# Designing a helical minibinder against a bacterial transcriptional regulator

The chemical problem at this site on a bacterial transcriptional regulator is its mixed surface. Aromatic and aliphatic side chains lie among acidic residues and arginines, spread over helix, strand and loop. A binder has to cover the nonpolar parts while leaving the charged groups with either water or a suitable partner.

Target sequence: MADKKIVDEIHKIANRRGNGQLRREIWADQYGVVTRYNLAYINHRLSQGDNGRVIGYDNAHGFHHRHYLGGIEAVDFISFEQIEDCFQKDWTSLRRN

Starting binder, 63 residues in three helices: NEEEEEERERRLMKRVAAYIEELARVEDEDEATNIALELFWALIQLGEKAKELAEKVSAFLQQ

Folding the sequences together gives this model.
């Protein structure tokens, strides 16, 4: 690939705050355009499968996908900003439900 | 382009300011956590400009 991984982050959440972690991986080309991403909320206490992924957005297999409570669905891509917003809304909604 | 990036950053900064105001007045610990998570997500999207505050909020979330 001509792209570089420019973000590779894991952010842990304390047990008393709900546990789990946020995963954020971003690849970009030489012009800074995001070409690949993987955003995930991982919580092994909440997930029965999918390697602990409760919520996720990625495009690893040529399609933009949403992972939600074990389900997978294709999503329309508008911008990476929109993907980041969708991800935030999904895990915010899950927490407040 | 640079105009689109500047607009995105302005939207994020406005959200950051709103989350900070909300966090300052919240009394419920679970809601404070929810707001802090939203604040954190906005801060990391700003990258280096907000790194110091993002690290402080991350530390709060890990306590």
């Amino acid at each position: 690939m001509a792209d570089k991984k420019i973000v590779d982050e894991i952010h842990k959440i304390a047990n008393r705050r709900g546990n789990g972690q946020l995963r954020r991986e971003i690849w970009a080309d030489q012009y800074g355009v995001v070409t690949r991403y993987n955003l995930a909320y991982i919580n092994h206490r909440l997930s029965q499968g999918d390697n602990g992924r409760v919520i996720g957005y990625d495009n690893a297999h040529g399609f933009h996908h949403r992972h939600y409570l074990g389900g997978i669905e294709a999503v329309d891509f508008i911008s990476f900003e929109q993907i980041e917003d969708c991800f935030q809304k999904d895990w915010t909604s899950l927490r407040r439900n | 382009n640079e105009e689109e990036e500047e607009e995105r950053e302005r939207r994020l900064m406005k959200r950051v300011a709103a989350y900070i105001e909300e966090l300052a007045r919240v009394e419920d610990e679970d809601e404070a956590t929810n707001i802090a998570l939203e604040l954190f997500w906005a801060l990391i999207q700003l990258g280096e400009k907000a790194k110091e505050l993002a690290e402080k909020v991350s530390a709060f979330l890990q306590q």

All structures and binding changes here are computational predictions, not experimental observations.

At the start, binder helix 1 faces target Glu81, Asp85 and Gln88, helix 2 crosses the middle of the site, and the end of helix 3 meets the target loop around Ala14 to Arg17. Mutations are always in the binder, and each design is compared with its parent, the best design so far.

## 1. p.Glu29Met and p.Phe40Leu

In the variant with p.Glu29Met and p.Phe40Leu, predicted binding is stronger than in the starting design. Both positions are in helix 2. Binder Glu29 forms a salt bridge with target Arg16, whereas methionine only grazes Arg16 and Arg17. Binder Leu40 rests against target His11, as the phenylalanine does.

Nearby, binder Leu37 and Trp41 gain contact with target Leu22, and binder Glu38 with target Trp91. The smaller leucine may let the helix settle closer, but neither mutation is tested alone. Both are carried forward.

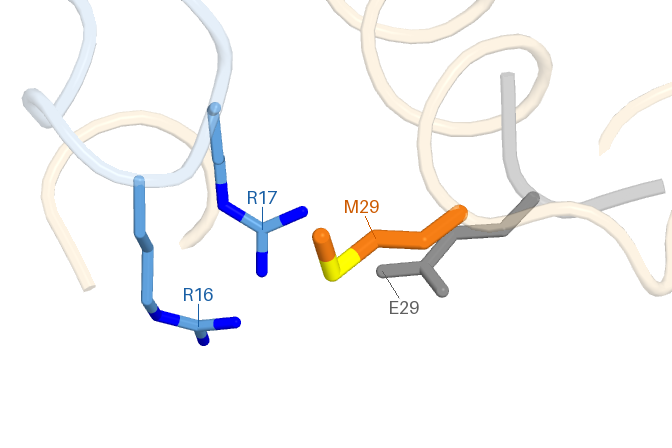
Position 29 before (gray) and after (orange) p.Glu29Met, with target Arg16 and Arg17 in blue. The close-ups each come from a single predicted structure, whose polar contacts are dashed; the text follows the consensus of the predictions, so the two can differ.

## 2. p.Leu61Met

Applied to the parent, p.Leu61Met is predicted to yield a far looser binder. Binder Leu61, in helix 3, makes a backbone-to-backbone hydrogen bond with target Ala14, and the variant cannot be placed reliably on the target. Methionine has the same backbone groups, so that contact does not explain the loss. Leucine stays.

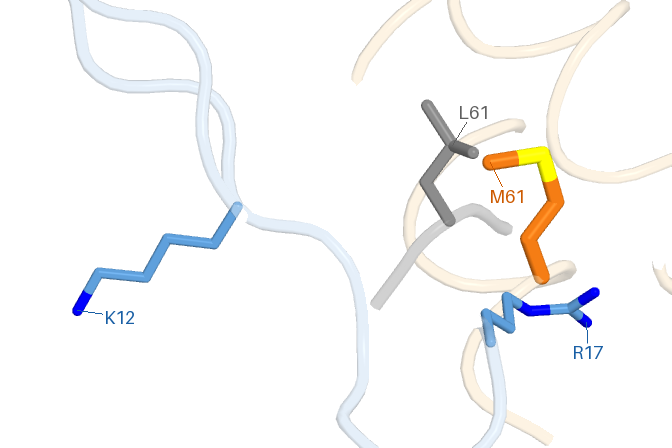
The p.Leu61Met variant overlaid on the parent's pose, with target Lys12 and Arg17.

## 3. p.Glu38Leu and p.Trp41Gln

If p.Glu38Leu and p.Trp41Gln are engineered into helix 2, the target is expected to find the binder a much looser partner. In the parent, Trp41 lies against target Leu22, Arg24, Leu39, Glu84, Phe87, Gln88 and Trp91, and hydrogen-bonds to the Glu84 backbone. Binder Glu38 touches target Trp91, hydrogen-bonds to Thr92 and pairs with Arg96.

The variant has no dependable binding mode. Glutamine lacks the broad indole surface and leucine cannot make the polar contacts, so either could be responsible. Neither is kept.

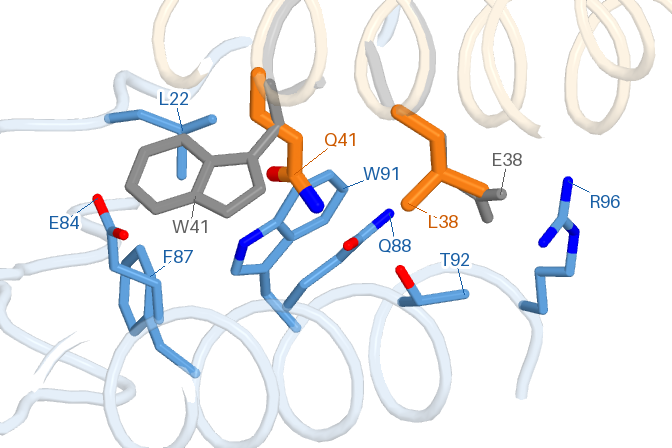
The p.Glu38Leu and p.Trp41Gln variant overlaid on the parent's pose, with target residues including Leu22, Phe87, Trp91 and Arg96.

## 4. p.Leu61Asp

Against the parent, p.Leu61Asp likely loses heavily on predicted binding. No trustworthy complex emerges, so the fate of the backbone bond to target Ala14 is unknown. Aspartate is charged and a poor helix former, and may unsettle the end of helix 3. The parent stands.

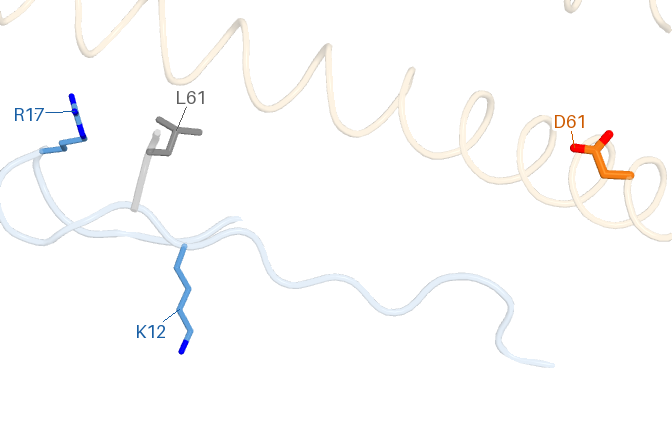
The p.Leu61Asp variant superimposed on the parent's pose, beside target Lys12 and Arg17.

## 5. p.Leu61Phe

In the p.Leu61Phe variant, modelled binding is far weaker than in the parent. Where the leucine version bonds to the backbone of target Ala14, this one has no clear placement. Phenylalanine and methionine are both nonpolar, so hydrophobicity alone appears insufficient here, and leucine is retained.

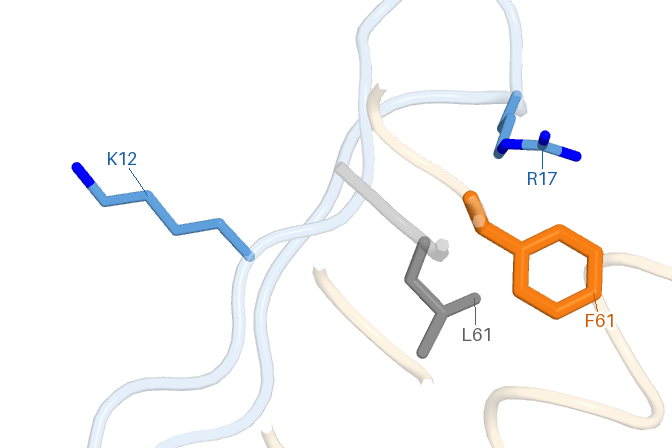
The p.Leu61Phe variant laid over the parent's pose, with target Lys12 and Arg17.

## 6. p.Glu31Arg and p.Ile35Leu

Together, p.Glu31Arg and p.Ile35Leu yield a binder predicted to be about equivalent to the parent. Binder position 31 loses its salt bridge to target Arg96, position 35 loses a glancing contact with the same arginine, and neither new helix 2 side chain engages the target steadily. The hydrogen bond from binder Arg15 to target Gln88 also goes.

These losses do not explain a tie, though one mutation may offset the other. With no gain, the parent stays.

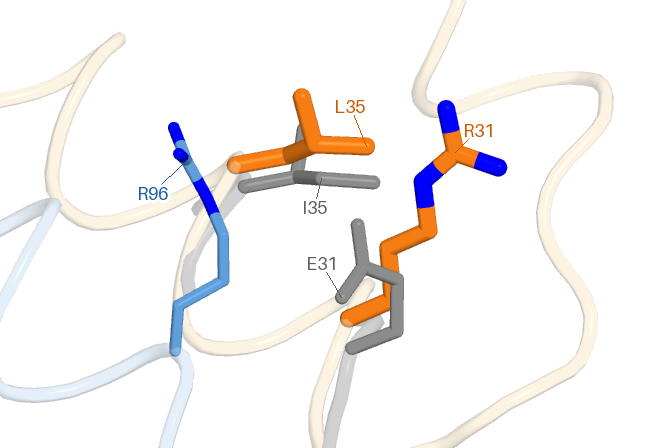
The p.Glu31Arg and p.Ile35Leu mutations, with target Arg96.

## 7. p.Glu38Leu and p.Trp41Tyr

With p.Glu38Leu and p.Trp41Tyr built in, the binder is predicted to be a far looser partner. Its position on the target becomes uncertain. Tyrosine is aromatic, but probably cannot both fill the tryptophan's space and reproduce its bond to the backbone of target Glu84. Binder Leu38 again lacks the groups that engage target Thr92 and Arg96, so the blame cannot be divided. Both are dropped.

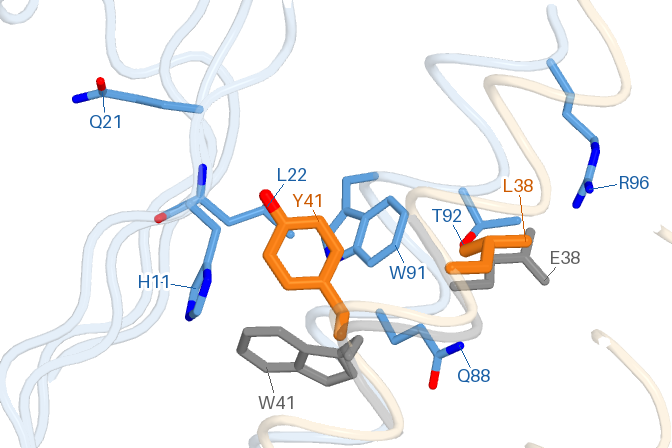
The p.Glu38Leu and p.Trp41Tyr variant overlaid on the parent's pose, with target residues including Leu22, Gln88, Trp91 and Arg96.

## 8. p.Trp41Arg and p.Gln63Tyr

Against the parent, p.Trp41Arg with p.Gln63Tyr loses by a wide margin on computed binding. There is no credible complex to inspect. Arginine at binder position 41 would bring a charge among nonpolar residues and close to target Arg24, which is plausibly costly. The binder's terminal Gln63 makes backbone hydrogen bonds with target Arg16 and Arg17, and its replacement may contribute too. Neither mutation is kept.

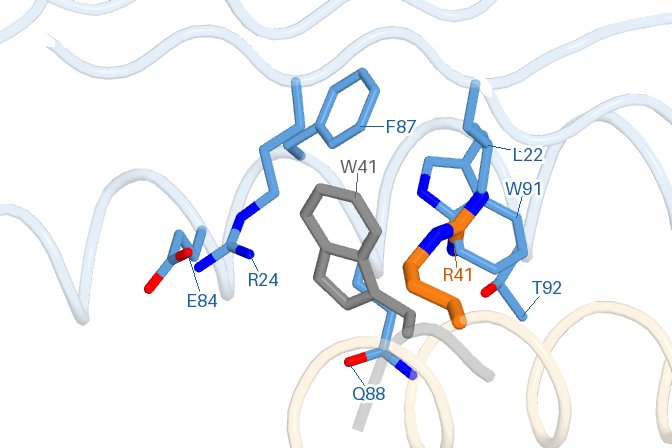
The p.Trp41Arg mutation overlaid on the parent's pose, with target residues including Leu22, Arg24, Glu84 and Trp91.

## 9. p.Glu31Asp and p.Ile44Gln

In the variant with p.Glu31Asp and p.Ile44Gln, the predicted hold on the target is weaker. Binder Ile44, in helix 2, lies against target His11 and Arg24 and makes a backbone hydrogen bond with the latter, while glutamine merely brushes target Glu81. Binder Asp31 gives up the bridge to target Arg96 and only skims Ala14, Arg16 and Arg17.

The whole binder shifts. Its Arg8 gains contact with target Gln82 and Asp85, and its Leu12 with that same aspartate. Binder Thr33 leaves target Arg17, and binder Arg15 loses its bond to target Gln88. Losing nonpolar packing at one end of helix 2 and shortening an acid at the other may let it slide. The parent stands.

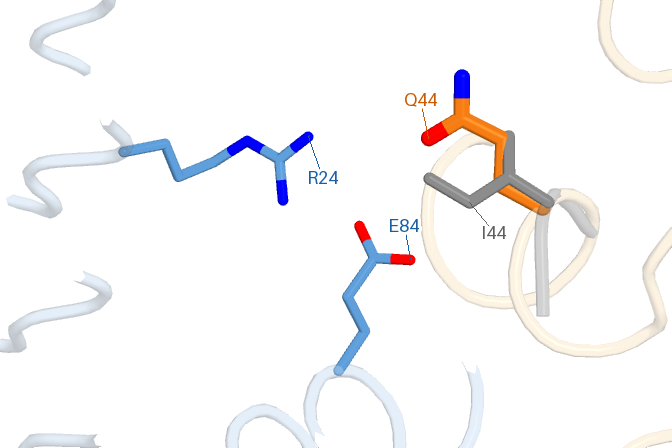
The p.Ile44Gln mutation, with the parent laid onto the new pose and target Arg24 and Glu84 drawn.

## 10. p.Leu61Trp

Applying p.Leu61Trp is expected to give a much looser binder. The parent's pairing with the backbone of target Ala14 gives way to an unresolved placement, as with methionine, aspartate and phenylalanine. Leucine's particular shape may position the end of helix 3 against the target loop, although the contacts do not show this. Leucine stays.

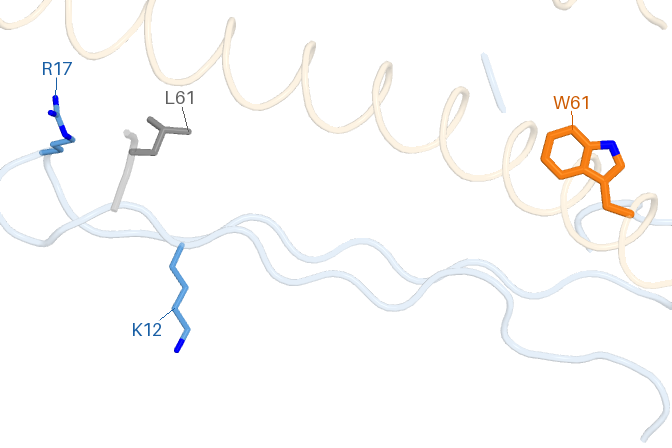
The p.Leu61Trp variant superimposed on the parent's pose, with target Lys12 and Arg17.

## 11. p.Asn1Ser and p.Gln63Asn

If p.Asn1Ser and p.Gln63Asn are introduced at the binder's two ends, the target is predicted to find it a tighter partner. Position 1 makes no lasting target contact either way. Binder Asn63 keeps the backbone hydrogen bond with target Arg16 and loses the one with Arg17. The contacts do not account for the gain, and neither mutation can claim it alone. Both join the parent.

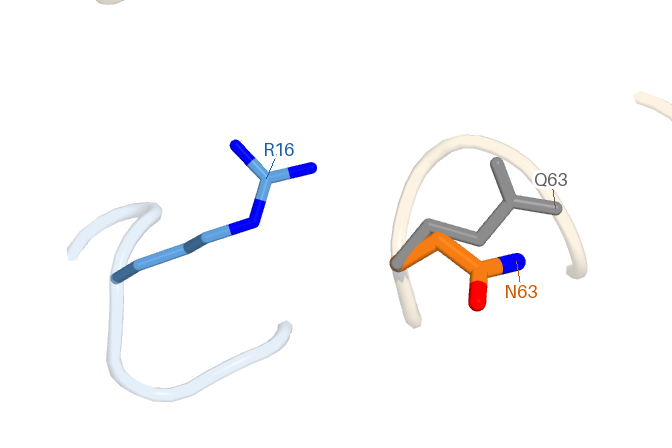
The p.Gln63Asn mutation beside target Arg16.

## 12. p.Asn34Lys and p.Asn63Tyr

Against the new parent, p.Asn34Lys with p.Asn63Tyr likely loses badly on modelled binding. Binder Asn34, in helix 2, hydrogen-bonds to target Arg95 and touches Arg96, while lysine only leans on Arg95. Binder Tyr63 makes backbone bonds with both target Arg16 and Arg17.

Binder Glu31, Leu37 and Glu38 also lose their respective contacts with target Arg96, Leu22 and Trp91. A positive charge facing arginines may push helix 2 away, though the tyrosine cannot be ruled out. Both are discarded.

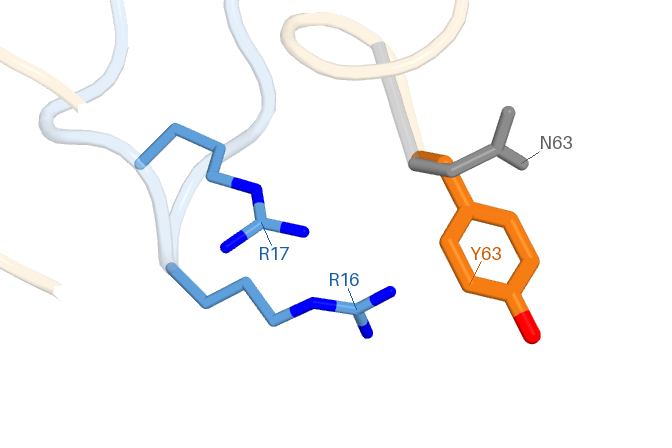
The p.Asn63Tyr mutation, with target Arg16 and Arg17.

## 13. p.Glu38Asn

In the p.Glu38Asn variant, computed binding is stronger than in the parent. Asparagine keeps the contact with target Trp91 and the hydrogen bond to Thr92, and trades the Arg96 salt bridge for a hydrogen bond to Gln88. Binder Arg15 loses its own bond to target Gln88, and binder Asn34 its contact with target Arg96.

A short neutral amide can both donate and accept hydrogen bonds and is cheaper to desolvate than a carboxylate, which may suit a spot beside an aromatic ring. The mutation is carried forward.

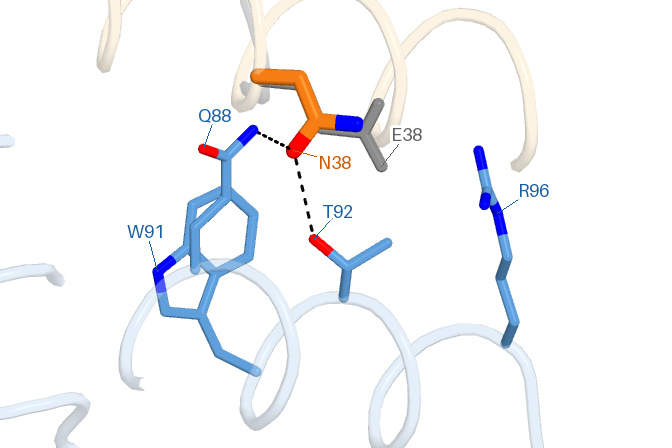
The p.Glu38Asn mutation among target Gln88, Trp91, Thr92 and Arg96.

## 14. p.Trp41Phe and p.Gln45Tyr

Applied to helix 2, p.Trp41Phe and p.Gln45Tyr yield a far looser binder in the prediction. Phenylalanine still reaches target Leu22, Phe87 and Gln88, but not Arg24, Leu39, Glu84 or Trp91, and it has no ring NH for the Glu84 backbone. Binder Tyr45 touches target Glu84, as glutamine does.

Binder Ser58 gains a hydrogen bond to target His11, but binder Tyr19, Glu31 and Asn38 lose their respective links to target Gln88, Arg96 and Trp91. The missing indole is the likelier cause, though it is not isolated. The parent stays.

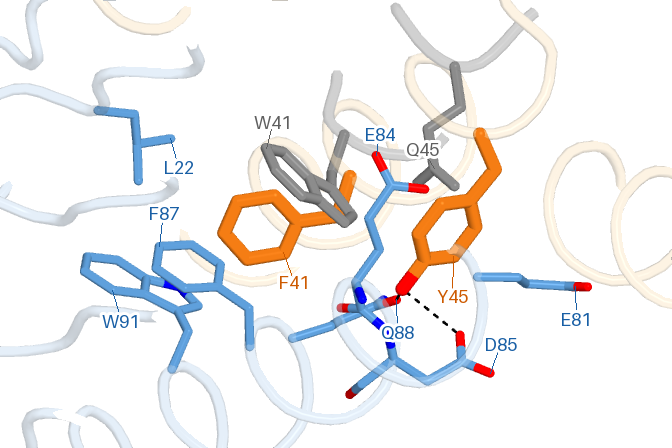
The p.Trp41Phe and p.Gln45Tyr mutations, with target residues including Leu22, Glu84, Phe87 and Trp91.

## 15. p.Glu31Leu

If p.Glu31Leu is engineered in, the target is expected to find the binder a looser partner. The salt bridge to target Arg96 disappears, and leucine finds no stable contact in return. This suggests that glutamate helps, although the tie in design 6 shows the bridge is not indispensable. An exposed nonpolar side chain may carry its own cost. Glutamate is retained.

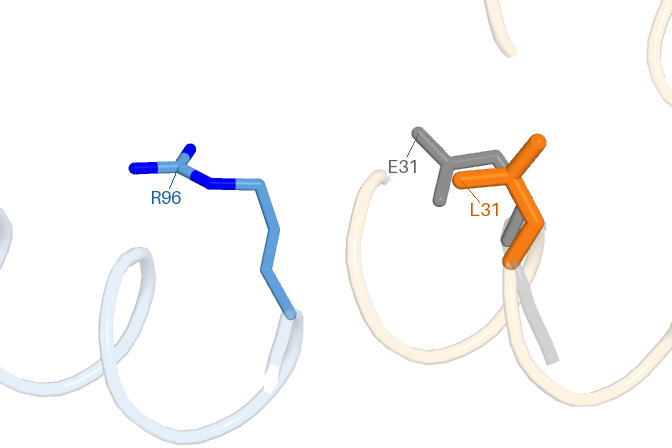
The p.Glu31Leu mutation, with target Arg96.

## 16. p.Asn38Glu and p.Asn63Gln

Against the parent, p.Asn38Glu with p.Asn63Gln likely loses on predicted binding. Both restore starting residues. Binder Glu38 regains the bridge to target Arg96 and touches Trp91 and Thr92, but lacks asparagine's hydrogen bonds to Gln88 and Thr92. Binder Gln63 recovers its backbone bond with target Arg17, and binder Arg15 and Asn34 reconnect with target Gln88 and Arg96, respectively.

The result agrees with designs 11 and 13: extra contacts need not improve a prediction. Both asparagines stay.

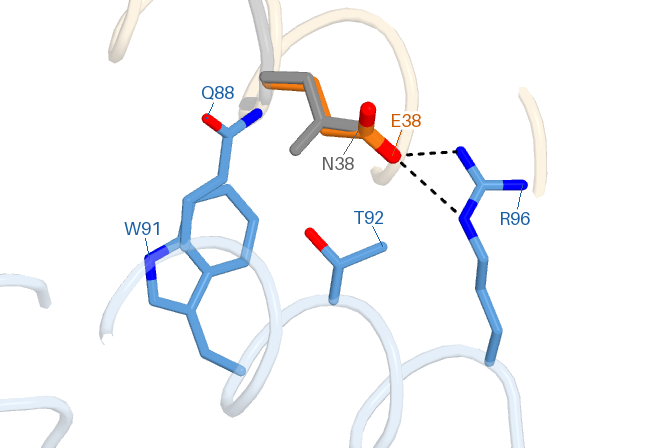
The p.Asn38Glu mutation among target Gln88, Trp91, Thr92 and Arg96.

## What this target wants from a binder

The best overall is design 13, carrying p.Asn1Ser, p.Glu29Met, p.Glu38Asn, p.Phe40Leu and p.Gln63Asn. Its interface is modelled with confidence, and its predicted binding is far better than the starting design's.

Final sequence: SEEEEEERERRLMKRVAAYIEELARVEDMDEATNIALNLLWALIQLGEKAKELAEKVSAFLQN

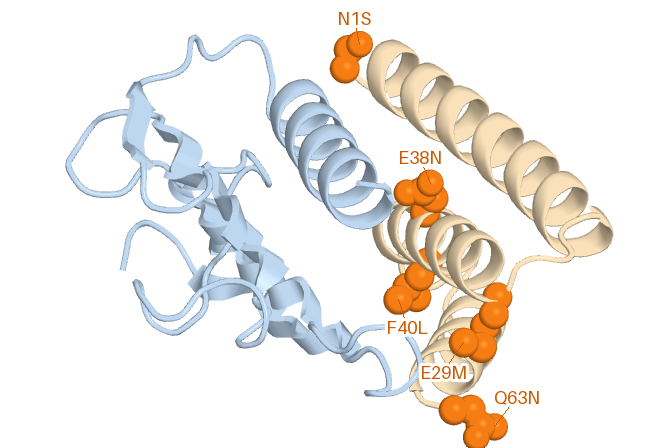
The final complex, with the target pale blue, the binder pale orange and side chains that differ from the start as orange spheres.

The predictions favor a nonpolar center on binder helix 2, with Trp41 flanked by Leu37, Leu40 and Ile44. Every design replacing the tryptophan fares far worse, although each carries a second mutation. Around that center they favor polar side chains: binder Asn38 for target Gln88 and Thr92, binder Asn34 for target Arg95, and binder Glu31 for target Arg96. On helix 1, Arg11 and Arg15 pair with target Glu81 and Asp85, though no mutation tests them.

At the target loop, the predictions favor binder Leu61 over every replacement tried, and a terminal Asn63, with the caveat that it arrives together with Ser1. They argue most directly against replacing Leu61 or putting leucine at position 31. On the evidence of paired mutations, they also discourage lysine at 34, glutamine at 44 and giving up the indole at 41.